Scientist: The target is a PCC domain-containing protein from Glycomycetaceae.

Target sequence: MSLDRHRRNDMLALEIRDAELLTELAEQLKEKGIDRAALSVIGGVDSFTIITMSALSAEDRNEYAYDQPAELTGTGELVDGELHVHVSCGLEGGKARVGHLKEAHVRTWFAKVHVTPL

Starting minibinder: MSYLELLAYYAGLTAALFADADDEDDLDDIEIFENMMRALKRKIEDGEAILANAGGDGRARARGEAILAEAERMMRNFYRQMRRRQQRRRQ

Folding the sequences together gives this model.
Amino acid sequence: MSLDRHRRNDMLALEIRDAELLTELAEQLKEKGIDRAALSVIGGVDSFTIITMSALSAEDRNEYAYDQPAELTGTGELVDGELHVHVSCGLEGGKARVGHLKEAHVRTWFAKVHVTPL
Amino acid sequence: MSYLELLAYYAGLTAALFADADDEDDLDDIEIFENMMRALKRKIEDGEAILANAGGDGRARARGEAILAEAERMMRNFYRQMRRRQQRRRQ
């Protein structure tokens, strides 16, 4: 019995180039009729913006924007057409900035998103 | 006031928060500040380029204006965010 016969859900691999990562991902998922999914992201981005909770209150949000290249890794979900992706962005010097992804621009390289429809 | 002049205004307000910077937390916040300023400048330039190329296209004009409005909101929010961090550290 092959592993393919035991897998009921097909995993998709989407590629993002020359675009804002979340906007393009949402468009490709919509085109494929996917409205619920688990997501795994890997890519090179030229800039990104993340959101974190405030140290004093989880209800307060801090926003940090970076116009520098990063190695982006993330996991997330699509629920009712809304994307929620948490990322670690590796920066020059081996630094990392982590948070809820607000946007990321892919220009020089590309991003791959492995999608498990639910 | 142009959006780049507004950015310079907020950059000045925020930079003043670091006048006595002398420890590693201050240096990390300065790095965050410098990155935010570069990113905001790019966002403004992108929004203004959209407006410059929009002509009579109302949707393109609305998109450019939305980007610039978001940049302004981000400038204001970032200054508030950094001010709160500096006030906490000095208590």
């Amino acid at each position: 019995m092959s592993l393919d016969r035991h897998r009921r859900n097909d995993m998709l691999a989407l590629e993002i180039r020359d675009a804002e990562l979340l906007t393009e991902l949402a468009e490709q998922l919509k085109e494929k009729g996917i409205d619920r999914a688990a997501l795994s992201v890997i890519g090179g981005v030229d800039s990104f913006t993340i959101i974190t909770m405030s140290a004093l209150s989880a209800e307060d949000r801090n926003e940090y924007a970076y116009d520098q290249p990063a190695e982006l890794t993330g996991t997330g979900e699509l629920v009712d057409g809304e994307l929620h992706v948490h990322v670690s962005c590796g920066l020059e010097g081996g630094k990392a900035r982590v948070g809820h992804l607000k946007e990321a621009h892919v220009r020089t390289w590309f991003a791959k998103v492995h999608v498990t429809p639910l | 006031m142009s959006y780049l002049e507004l950015l310079a205004y907020y950059a000045g307000l925020t930079a003043a928060l670091f006048a006595d910077a002398d420890d590693e937390d201050d240096l990390d916040d300065i790095e965050i500040f410098e990155n935010m300023m570069r990113a905001l400048k790019r966002k403004i330039e992108d929004g203004e380029a959209i407006l410059a190329n929009a002509g009579g296209d109302g949707r393109a004009r609305a998109r450019g204006e939305a980007i610039l409005a978001e940049a302004e909101r981000m400038m204001r929010n970032f200054y508030r965010q950094m001010r709160r961090r500096q006030q906490r550290r000095r208590q």

Colleague: Every structure and binding effect here is a computed prediction, not a measurement.

Scientist: The first candidate is p.Ile32Tyr. In the binder's second helix, Ile32 rests against the target's Tyr64. What happens?

Colleague: It ranks far worse, with no reliable binding pose predicted. Perhaps the space beside that tyrosine suits a compact hydrophobic group better than a large ring with a hydroxyl.

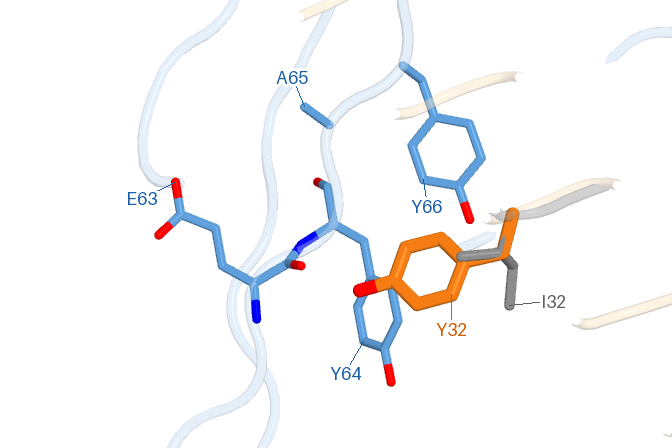
The p.Ile32Tyr edit near the target's Tyr64, with the old side chain gray, the new one orange and target residues blue. The close-ups each come from a single predicted structure, whose polar contacts are dashed; the discussion ignores those that don't recur across predictions.

Scientist: What about p.Glu70Tyr + p.Arg73Tyr, in the third helix? Glu70 forms a salt bridge with the target's Lys102, and Arg73 with its Glu63, though each also lies near a like charge.

Colleague: The pair ranks far worse and cannot be placed with confidence. Two bulky neutral rings may suit this charged patch poorly, but neither edit can be blamed individually.

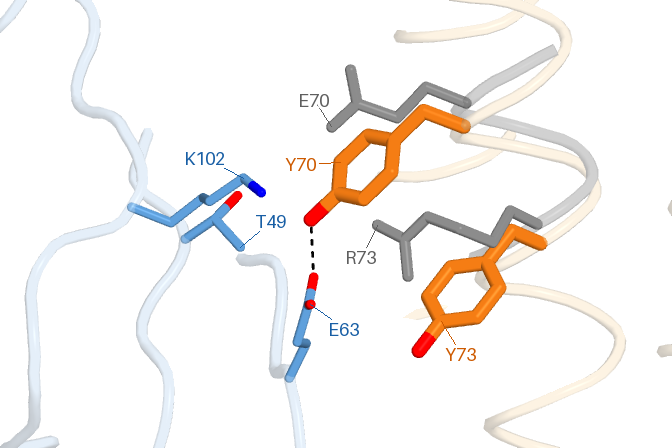
The p.Glu70Tyr + p.Arg73Tyr edits beside the target's Glu63 and Lys102.

Scientist: Near the end of that helix, Arg88 touches Leu56 in a target loop. How does p.Arg88Tyr fare?

Colleague: It ranks better and becomes the running best. Tyr88 meets the target's Ala55 as well as Leu56. An aromatic ring probably covers these nonpolar residues better than a flexible, charged side chain does.

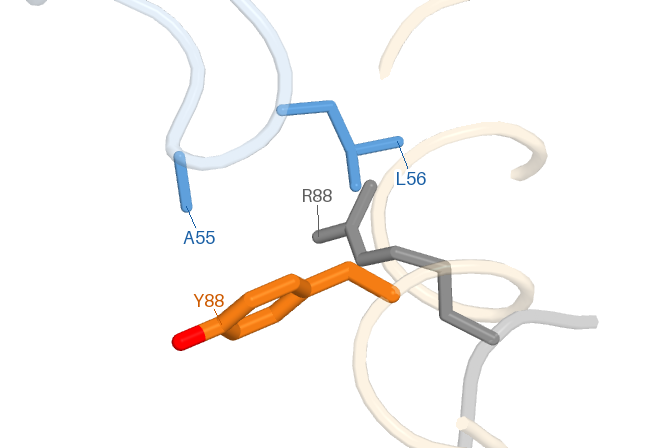
The p.Arg88Tyr edit with the target's Ala55 and Leu56.

Scientist: In that design, Arg85 hydrogen-bonds to the target's Tyr64. What does p.Arg85Leu do?

Colleague: The candidate ranks far worse, and its pose is uncertain. Leucine's side chain cannot form hydrogen bonds, so losing that link is a possible cause.

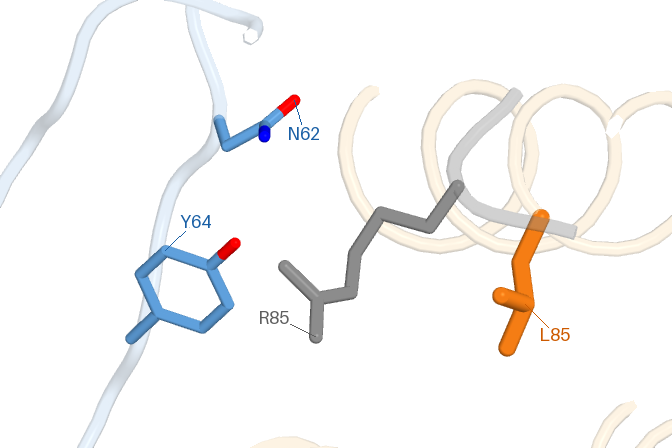
The p.Arg85Leu edit near the target's Asn62 and Tyr64.

Scientist: Take p.Arg73Met. The arginine pairs with the target's Glu63 while sitting close to its positively charged Lys102.

Colleague: The ranking is about the same, so Arg73 stays. Met73 keeps no consistent contact with the target. Giving up an attraction and a repulsion together may roughly balance out, which suggests this salt bridge is dispensable.

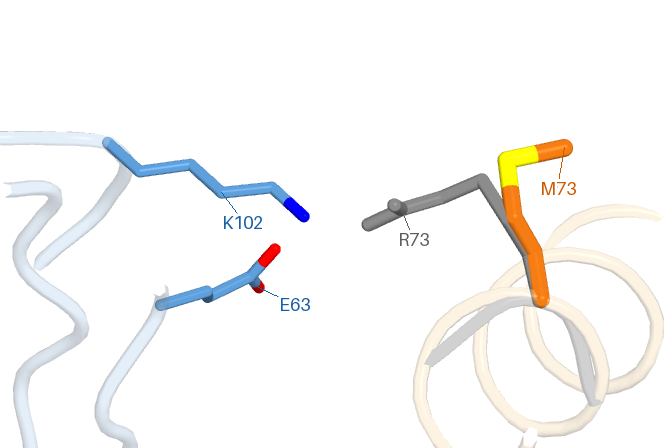
The p.Arg73Met edit beside the target's Glu63 and Lys102.

Scientist: And p.Arg85Ala + p.Tyr88Trp? Arg85 bonds to the target's Tyr64, and Tyr88 covers its Ala55 and Leu56.

Colleague: Together they rank far worse, without a dependable pose. Removing the arginine could be enough, given the leucine result, so this says little about tryptophan at position 88.

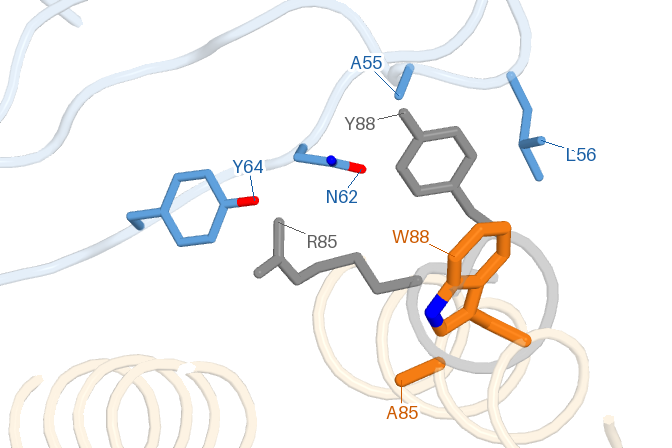
The p.Arg85Ala + p.Tyr88Trp edits near the target's Ala55, Leu56 and Tyr64.

Scientist: Met74, in the third helix, lies against the target's Glu63. Where does p.Met74Asn land?

Colleague: It ranks far worse than the running best, and no convincing complex emerges. Asparagine is shorter, more polar and less favorable in a helix, so it may weaken local packing or the helix itself.

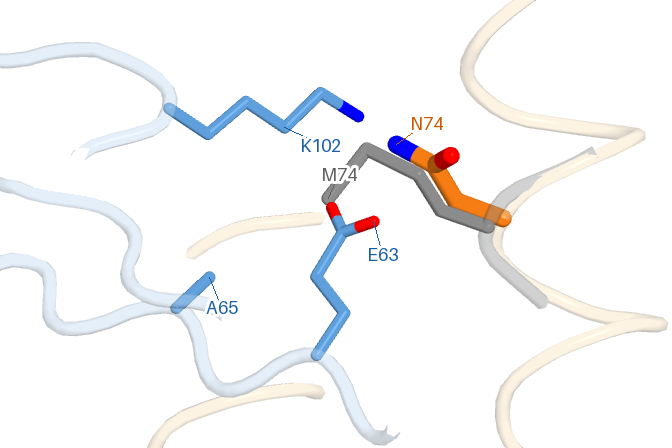
The p.Met74Asn edit near the target's Glu63, Ala65 and Lys102.

Scientist: How about p.Arg85Tyr, at the arginine that hydrogen-bonds to the target's Tyr64?

Colleague: This also ranks far worse, with the pose unresolved. Tyrosine can donate a hydrogen bond, so that ability alone seems insufficient. Arginine's reach, geometry or charge may be what counts.

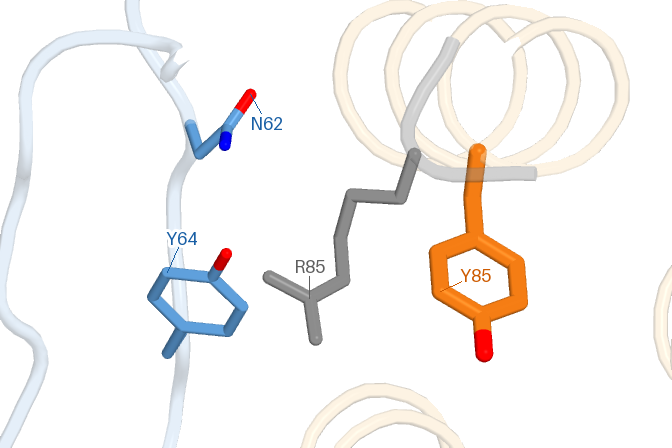
The p.Arg85Tyr edit near the target's Asn62 and Tyr64.

Scientist: In the second helix, Asn35 contacts the target's Tyr66 and hydrogen-bonds to its Gln68. What comes of p.Asn35Ser?

Colleague: That candidate ranks worse. Ser35 still touches Tyr66, but bonds to the backbone of the target's Ala65 instead of to Gln68. It is probably too short to reach Gln68, and the replacement bond apparently does not compensate.

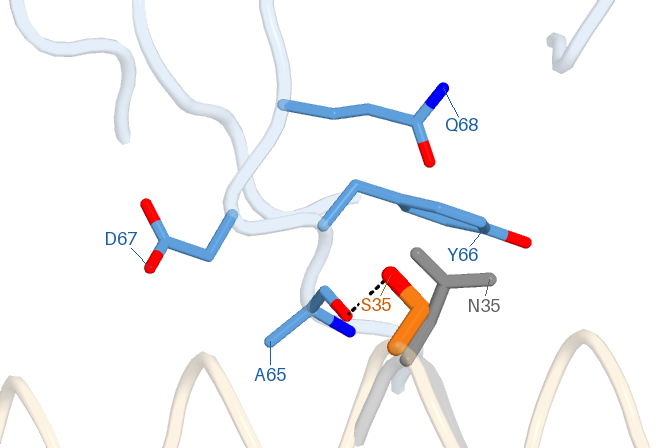
The p.Asn35Ser edit with the target's Ala65, Tyr66 and Gln68.

Scientist: Consider p.Gln81His. This third-helix glutamine sits against the target's Asn62 and Glu63, with a hydrogen bond to the Glu63 backbone.

Colleague: Histidine ranks worse. It touches the target's Asn62 and Tyr64, but the backbone bond disappears, as does Met74's contact with Glu63. The binder's Phe78 now meets Tyr64, and its Glu31 pairs with the target's Arg97. Those gains seem insufficient to replace an amide that can bond to the target's strand.

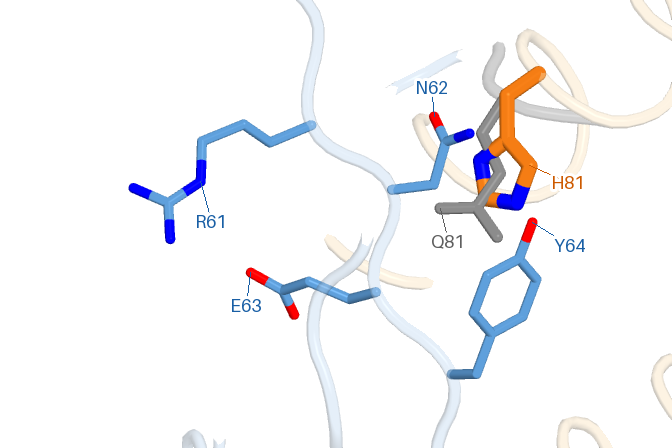
The p.Gln81His edit alongside the target's Asn62, Glu63 and Tyr64.

Scientist: Ala39, in the second helix, meets the target's Ala65. What is the result of p.Ala39Lys?

Colleague: It ranks far worse, leaving no trustworthy pose. Although acidic target residues lie nearby, lysine may be unable to settle its charge in this close-fitting spot.

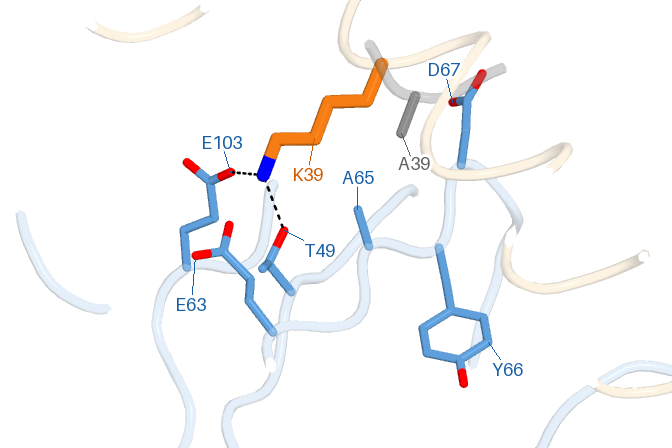
The p.Ala39Lys edit near the target's Ala65, Asp67 and Glu103.

Scientist: What of p.Arg38Lys + p.Arg84Asn? Arg38, in the second helix, grazes the target's Asp67, while Arg84, in the third, leans on its Leu56.

Colleague: The combination ranks worse, and the binder shifts. Lys38 only brushes the target's Ala65 and Asp67, and Asn84 hardly reaches Leu56. The binder's Asn35 loses its bond to Gln68, while its Glu31 gains a salt bridge to Arg97. Reduced coverage of Leu56 might contribute, but the two edits cannot be separated.

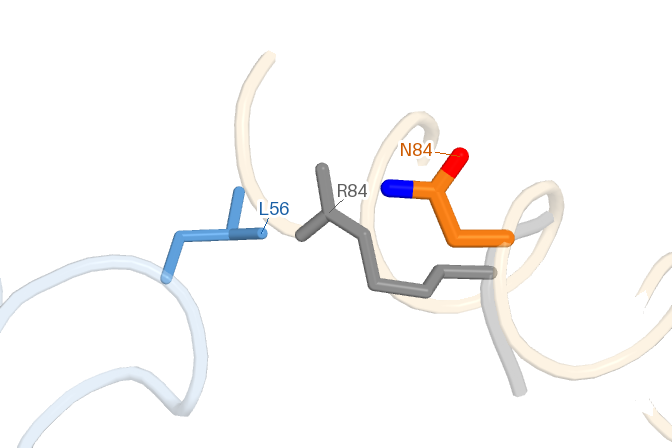
The p.Arg84Asn edit beside the target's Leu56.

Scientist: Then there is p.Gln81Asn + p.Arg85Met. Gln81 bonds to the backbone of the target's Glu63, and Arg85 to its Tyr64.

Colleague: These rank far worse, with no clear placement on the target. A shorter amide may miss the backbone, and methionine cannot reproduce arginine's bonding. Other replacements at both positions also fare poorly, so either edit could contribute.

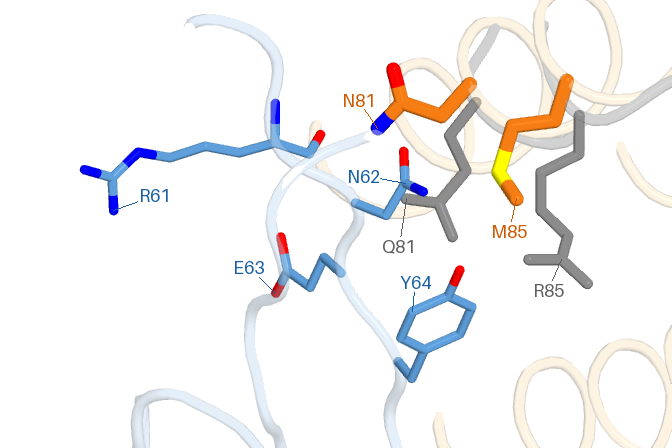
The p.Gln81Asn + p.Arg85Met edits near the target's Asn62, Glu63 and Tyr64.

Scientist: Arg42, in the second helix, lies against the target's Asp67 and forms a salt bridge with it. How does p.Arg42Tyr compare?

Colleague: It ranks worse. Tyr42 keeps the contact but loses the salt bridge, suggesting that this loop aspartate prefers a positive partner to an aromatic one.

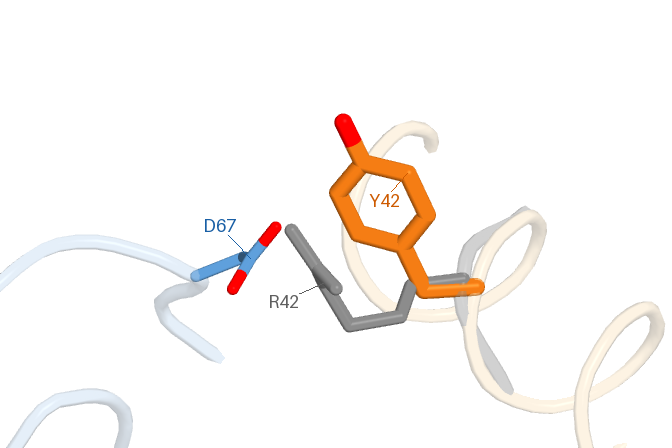
The p.Arg42Tyr edit with the target's Asp67.

Scientist: What does p.Glu70Asp bring? Glu70 pairs with the target's Lys102 and sits near its negatively charged Glu63.

Colleague: A better ranking, so it joins Tyr88 in the running best. Asp70 keeps the Lys102 salt bridge, and the shorter side chain may ease repulsion from Glu63. That explanation is tentative, since it now lies near the target's Glu103 instead, and the binder's Met74 loses contact with Glu63.

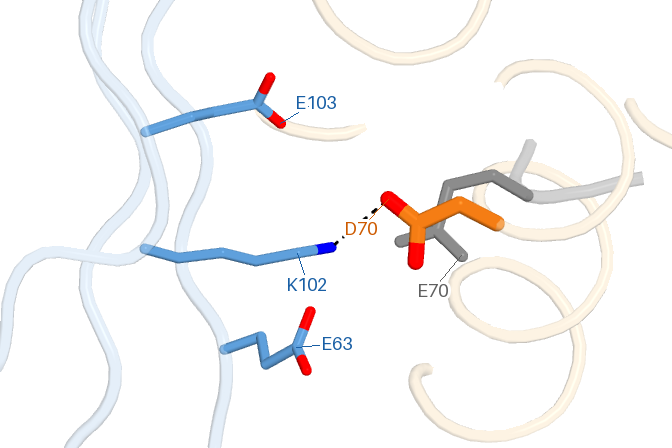
The p.Glu70Asp edit among the target's Glu63, Lys102 and Glu103.

Scientist: Lys43, in the second helix, forms a salt bridge with the target's Glu103, close to its Lys102. And with p.Lys43Arg?

Colleague: The design ranks worse. Arg43 has the same charged neighbors, the binder's Glu31 gains a salt bridge to Arg97, and its Asp70 is no longer near Glu103. These contacts do not explain the decline.

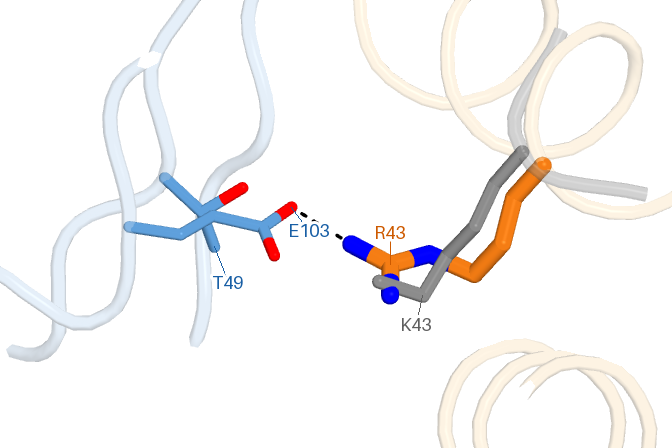
The p.Lys43Arg edit near the target's Thr49 and Glu103.

Scientist: How does p.Ala39Ile do, at the alanine facing the target's Ala65?

Colleague: It ranks far worse, despite touching the target's Ala65, Tyr66 and Asp67. The binder's Asn35 also gains a bond to the Asp67 backbone, and its Arg38 a salt bridge with Asp67. The added contacts give no explanation, though branching so near the helix backbone might make an awkward fit.

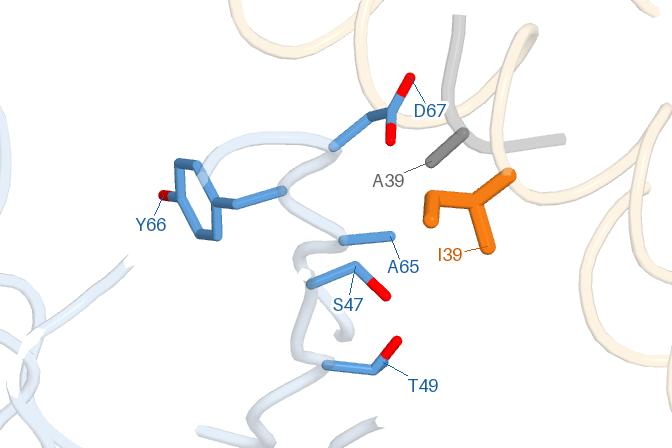
The p.Ala39Ile edit with the target's Ala65, Tyr66 and Asp67.

Scientist: What about p.Asn35Gln + p.Ala39Tyr? Asn35 touches the target's Tyr66 and bonds to its Gln68, and Ala39 meets its Ala65.

Colleague: This pair ranks better and is carried forward. Gln35 keeps both contacts and adds a hydrogen bond to the target's Asp67 backbone. Tyr39 spreads across the target's Ser47, Phe48, Thr49, Ala65, Asp67 and Glu103, hydrogen-bonding to Glu103 and His105. The binder's Met74 regains Glu63, while its Asp28 loses a salt bridge to Arg97.

A flat ring with a polar tip may fit these strands in a way lysine and isoleucine cannot, and glutamine's extra length may help it reach the loop. Neither edit appears alone, so the credit cannot be divided.

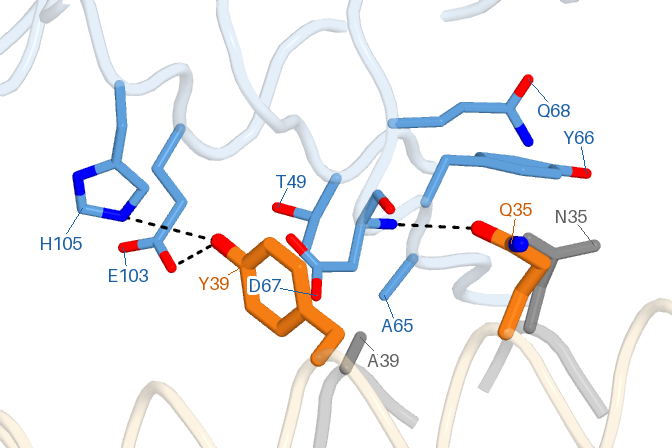
The p.Asn35Gln + p.Ala39Tyr edits with the target's Thr49, Tyr66, Asp67, Gln68, Glu103 and His105.

Scientist: Which design is best overall?

Colleague: That last one, carrying p.Asn35Gln + p.Ala39Tyr + p.Glu70Asp + p.Arg88Tyr. It ranks far better than the start, with a confidently predicted interface.

Final sequence: MSYLELLAYYAGLTAALFADADDEDDLDDIEIFEQMMRYLKRKIEDGEAILANAGGDGRARARGEAILADAERMMRNFYRQMRRRQQYRRQ

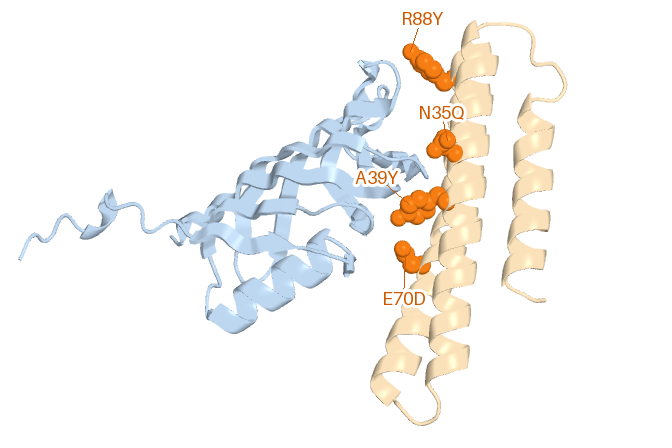
The final complex, with the target pale blue, the binder pale orange and side chains that differ from the start as orange spheres.

Scientist: So what does this target want from a binder?

Colleague: The predictions favor two helices covering the target's stretch from Asn62 to Gln68. In the binder's second helix, that means compact, hydrophobic Ile32 and flexible Met36 against Tyr64, with the Gln35 amide and Tyr39 ring together supplying packing and hydrogen bonds. In the third, they favor Met74, a Gln81 amide reaching the Glu63 backbone, and aromatic Tyr88 over Leu56. Arg85 is worth keeping too: every candidate replacing it ranks far worse, although its Tyr64 bond is not evident in the final model.

The favored charges are complementary, with the binder's Arg42, Lys43 and Asp70 facing the target's Asp67, Glu103 and Lys102, respectively. The binder's Glu31 and Asp46 also pair with the target's Lys95 and Arg107, though their importance is untested, while Arg73 looks replaceable.

The predictions disfavor tyrosine at binder positions 32 and 42, serine at 35, lysine or isoleucine at 39, arginine at 43, asparagine at 74 and histidine at 81. Extra contacts alone do not ensure a better ranking; the side chain's shape and polar groups apparently have to match the surface it meets.